Changing a nanobody against an XRE family regulator

The surface this nanobody covers is a largely hydrophobic stretch of helices and loops, with a few charged side chains among them. It belongs to an XRE family transcriptional regulator from Selenomonadaceae, and the sequence here may be just one domain of that protein.

Target sequence: MSINIHLLRSCMTYNSLTEEDVRKAIGMDKATFSTRMKDGDFTISQIHKMMRYIPLALEDVCSIFFSDDWGEYK

Starting nanobody: QVQLQESGGGLVQAGGSLRLSCVASGRSISDDLMVWFRQAPGKERKFVAAIFGELEFYAESVKGRFTISRDNAKNTVHLQMNSLKPEDTAVYYCHSRDLRTREDYWGKGTQVTVSS

All structures and outcomes here are computed by a model, not measured. Residues are numbered sequentially along each chain, without an antibody numbering scheme. Every mutant is built from and compared with the parent, the best design so far.

Problem: What does L33->P do in the binder's CDR1?

Solution: It is predicted to be very harmful. L33 rests against target F66, whereas the proline mutant cannot be placed reliably on the target. Proline may both remove that contact and distort the backbone.

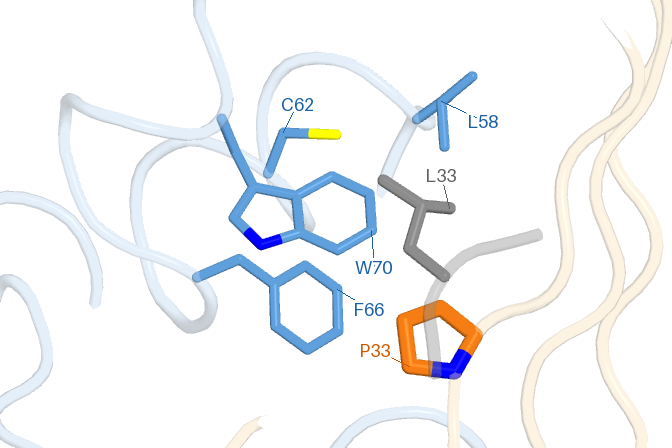
L33->P, with the old side chain in gray, the new one in orange, and target L58, C62, F66 and W70 in blue. Throughout, dashed lines are the polar contacts of just the one model drawn; the description keeps to bonds found in a majority of the models.

Problem: How does R97->Y in CDR3 fare?

Solution: It scores below the parent. R97 lies against target F66 and forms a salt bridge with target D68. The mutant has no dependable modelled position, but a rigid, neutral ring is plausibly a poor substitute for a flexible, positive chain here.

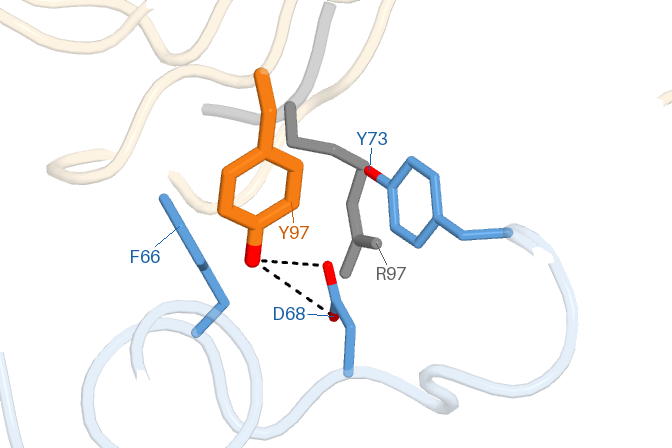
R97->Y beside target F66, D68 and Y73.

Problem: What follows from pairing E54->Q with F57->L in CDR2?

Solution: Predicted affinity is much lower. In the parent, E54 forms a salt bridge with target R52, and F57 covers target A57 and L58. The mutant yields no trustworthy complex, and the lost charge cannot be separated from the lost ring.

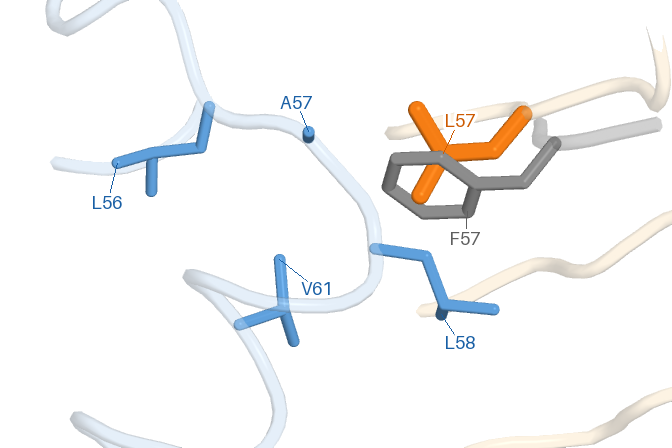
F57->L near target L56, A57, L58 and V61.

Problem: What about E54->L alone?

Solution: The change is predicted to be harmless, with no real gain. Leucine gives up the salt bridge and only grazes target R52. The bridge therefore seems dispensable, which casts suspicion on F57->L in the previous mutant without proving it responsible.

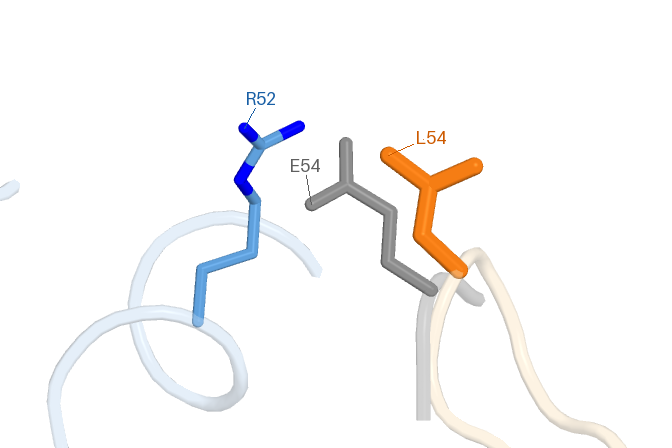
E54->L next to target R52.

Problem: How does L33->W in CDR1 compare with the parent?

Solution: It comes out behind in the prediction. Tryptophan keeps target F66, adds target L58, V61 and Y73, and hydrogen-bonds to that tyrosine. Its neighbors shift, however: binder A50 loses target L58, binder F52 trades target V61 and F66 for I44 and H48, and binder F57 reaches target M51. The large ring may disturb more useful packing than it supplies.

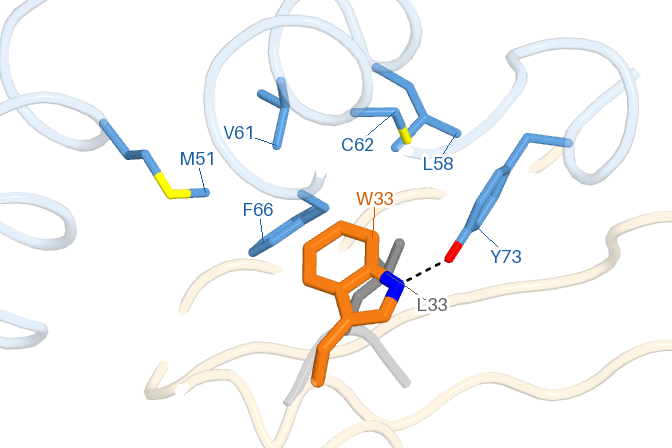
L33->W among target L58, V61, F66 and Y73.

Problem: What happens with F52->I in CDR2 plus R97->F in CDR3?

Solution: The pair is predicted to impair binding severely. F52 had touched target I47, M51, V61, F65 and F66, while R97 had met target F66 and D68. No convincing arrangement emerges for the mutant, and either the reduced packing or the missing charge could contribute.

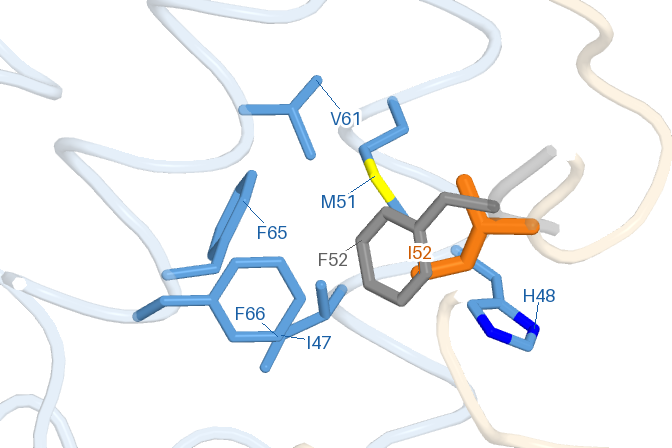
F52->I with target I47, M51, V61, F65 and F66.

Problem: What is the effect of D31->N in CDR1?

Solution: Predicted affinity is essentially unchanged. Aspartate and the similarly shaped asparagine both lean on target I44, so the charge appears unimportant there.

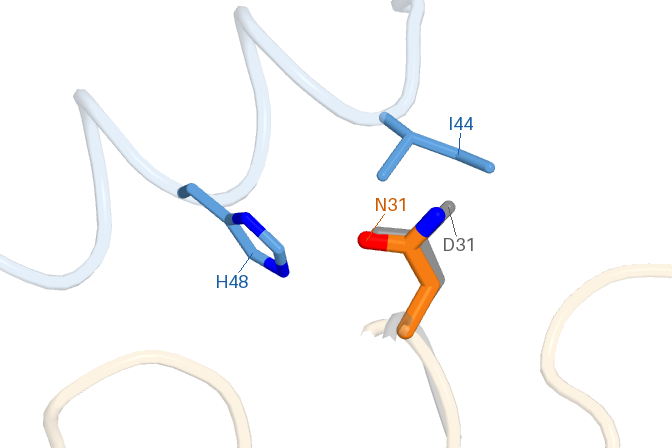
D31->N near target I44 and H48.

Problem: How does L33->F in CDR1 turn out?

Solution: It scores about level with the parent, so L33 stays. Phenylalanine keeps target F66 and adds target L58, C62 and W70, while binder A50 loses target L58. This ring seems easier to accommodate than tryptophan, but touching more residues brings no clear benefit.

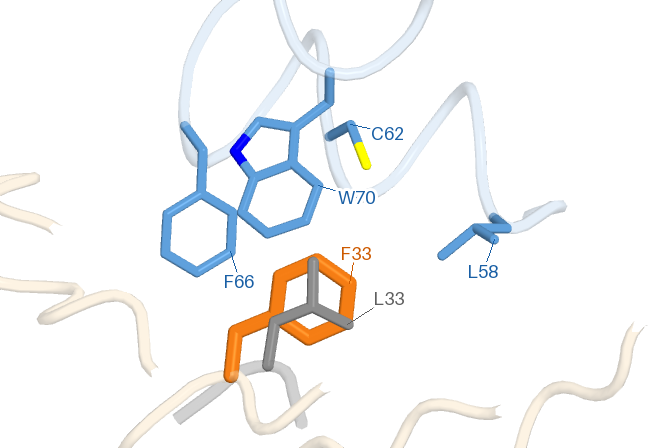
L33->F among target L58, C62, F66 and W70.

Problem: What do L33->T in CDR1 and R97->K in CDR3 do together?

Solution: The mutant falls far behind in the prediction. Both original residues touch target F66, with R97 also pairing with target D68, and the new complex is too uncertain to read. Small, polar threonine may suit this greasy patch poorly, though neither change is tested alone.

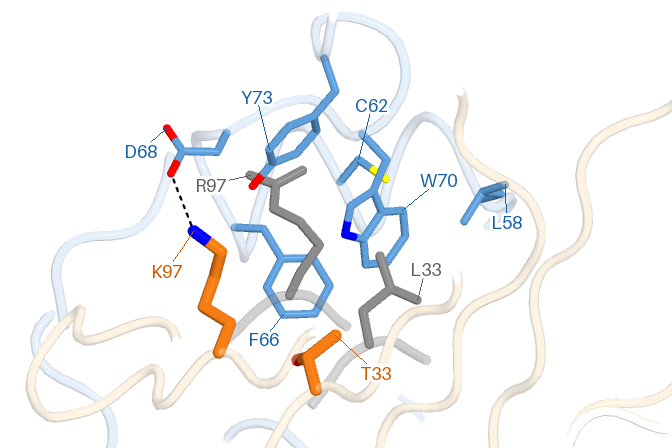
L33->T and R97->K with target L58, F66, D68 and Y73.

Problem: Where does D98->I in CDR3 leave the design?

Solution: It roughly ties with the parent in the prediction and is not kept. Either side chain only brushes target F66. Binder R97 gains packing against target D68, while binder R102 loses its contact with target F66 and its hydrogen bonds to the backbone of target S2 and F65. The contacts do not explain why those losses cost so little.

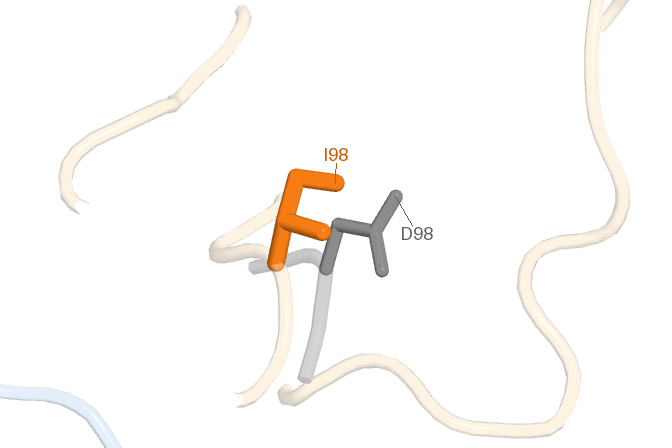
D98->I, with no target residue close enough to draw.

Problem: What comes of L55->I in CDR2 combined with R97->K in CDR3?

Solution: The pair is predicted to improve binding, and both changes enter the parent. I55 touches target M51 as leucine did, and K97 keeps target F66 but lacks the salt bridge to target D68 in this model. Binder L33 gains target L58, and binder F52 gains target H48. Subtle repacking may account for the gain, which cannot be assigned to either change. Lysine is evidently tolerable here, making threonine the likelier cause of the earlier drop.

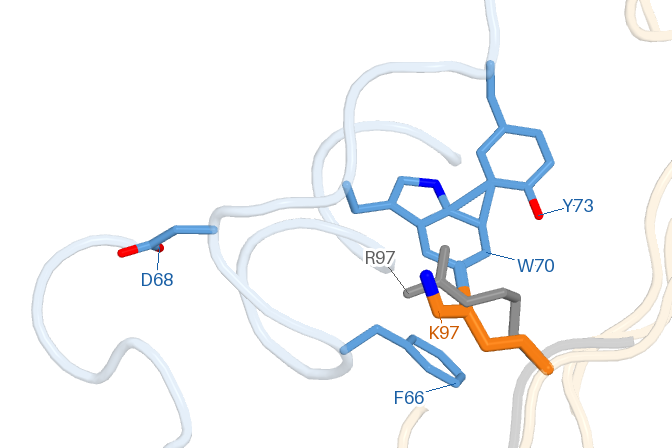
R97->K beside target F66, D68, W70 and Y73.

Problem: How does the parent respond to G53->F in CDR2?

Solution: Predicted affinity is much higher, and F53 is carried forward. Glycine scarcely reached target H48, whereas phenylalanine lies against both I44 and H48 of the target. Binder E54 gains a hydrogen bond to target H48, binder I55 reaches target R52, and binder L99 reaches target I47, although binder F52 loses target I47 and V61. The ring probably covers helix surface that glycine left bare.

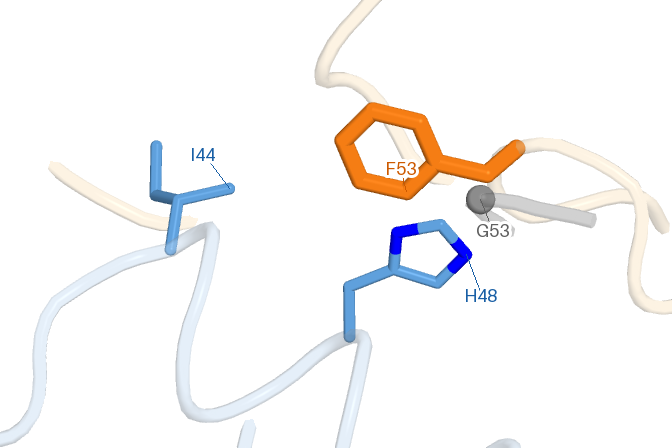
G53->F with target I44 and H48.

Problem: What does the neighboring change F52->L do?

Solution: It scores above the parent and is kept. F52 touched target H48, M51 and F66, and leucine retains the latter two. Binder F53 now also meets target M51, while binder R102 loses a hydrogen bond to target S67. A smaller residue at binder position 52 may let the adjacent ring settle more snugly.

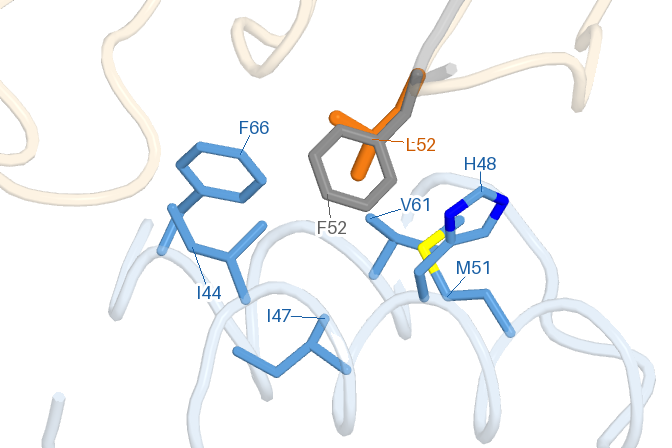
F52->L near target H48, M51 and F66.

Problem: How do A50->R and F53->T, both in CDR2, fare together?

Solution: They are predicted to be very harmful. A50 sat against target L58, and F53 against target I44, H48 and M51, but the mutant finds no reliable placement. Crowding a long, charged chain against leucine could be costly, as could removing the ring.

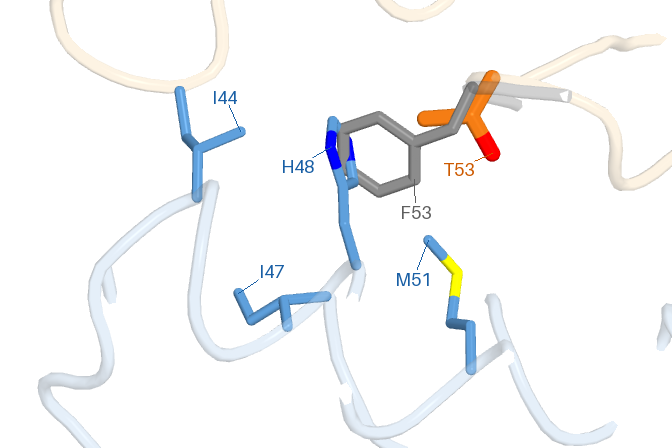
F53->T with target I44, I47, H48 and M51.

Problem: What results from E54->P in CDR2?

Solution: The mutant scores far below the parent. E54 touched and hydrogen-bonded to target H48 and bridged to target R52, whereas proline only skims that arginine. Binder F53 also loses target I44 and H48, and binder V35 loses target Y73, though binder R102 regains its bond to target S67. Since leucine was tolerated here in an earlier parent, the likely trouble is that proline reshapes the loop and displaces F53.

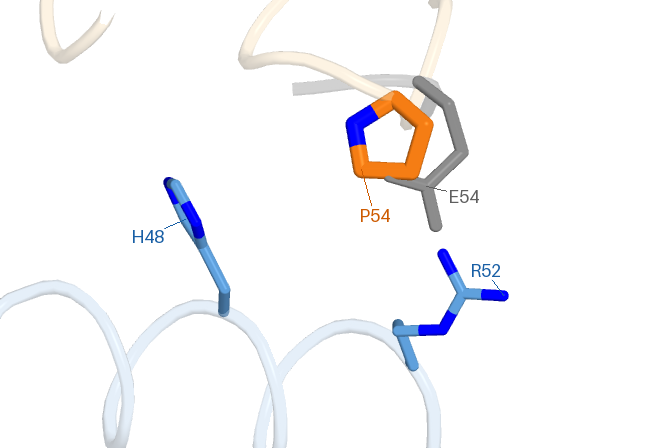
E54->P beside target H48 and R52.

Problem: What does L52->M in CDR2 bring?

Solution: Predicted binding hardly moves, and L52 stays. Methionine touches target M51 and F66 just as leucine does, suggesting that either medium-sized hydrophobic chain fits.

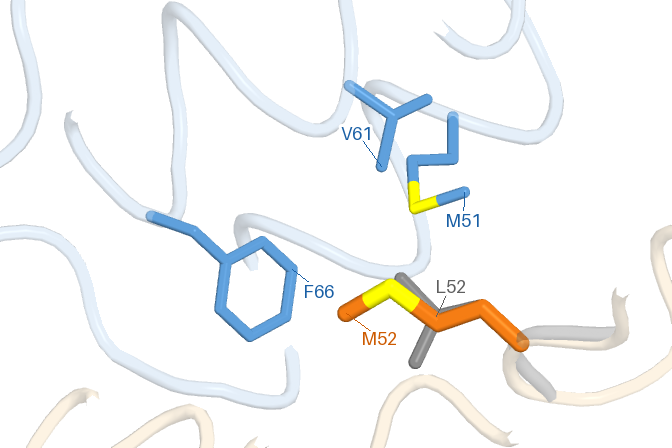
L52->M near target M51, V61 and F66.

The best design overall carries F52->L, G53->F, L55->I and R97->K. It comes out far ahead of the start in the prediction, with a confidently modelled interface in which K97 does form a salt bridge with target D68.

Final nanobody: QVQLQESGGGLVQAGGSLRLSCVASGRSISDDLMVWFRQAPGKERKFVAAILFEIEFYAESVKGRFTISRDNAKNTVHLQMNSLKPEDTAVYYCHSKDLRTREDYWGKGTQVTVSS

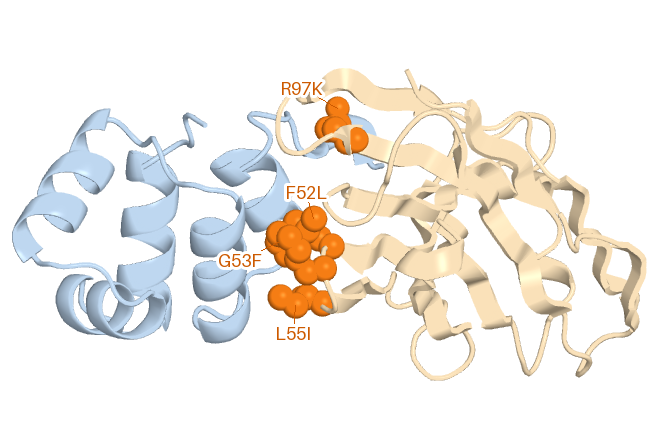
The whole final complex, with the target in pale blue, the binder in pale orange, and side chains that differ from the start as orange spheres.

Against this target, the predictions favor well-fitted hydrophobic packing. The clearest gain comes from an aromatic ring at binder position 53, over target I44, H48 and M51. Next to it, leucine or methionine at binder position 52 spans target M51 and F66, and binder I55 also meets target M51. Binder position 33 accepts leucine or phenylalanine against target L58 and F66.

Around these, the favored design keeps binder F57 on target A57, L58 and V61, framework residues F37 and F47 on target Y73, and binder L99 on target M1, I44 and F66, though none is tested alone. Binder position 97 appears to prefer a flexible, positive chain near target F66 and D68, while the negative charges at binder positions 31, 54 and 98 each seem optional in the starting design.

The predictions argue against proline at binder positions 33 and 54, tryptophan at 33 and tyrosine at 97. With less certainty, because the evidence comes from paired changes, they also disfavor threonine at 33 or 53, arginine at 50 and loss of the ring at 57.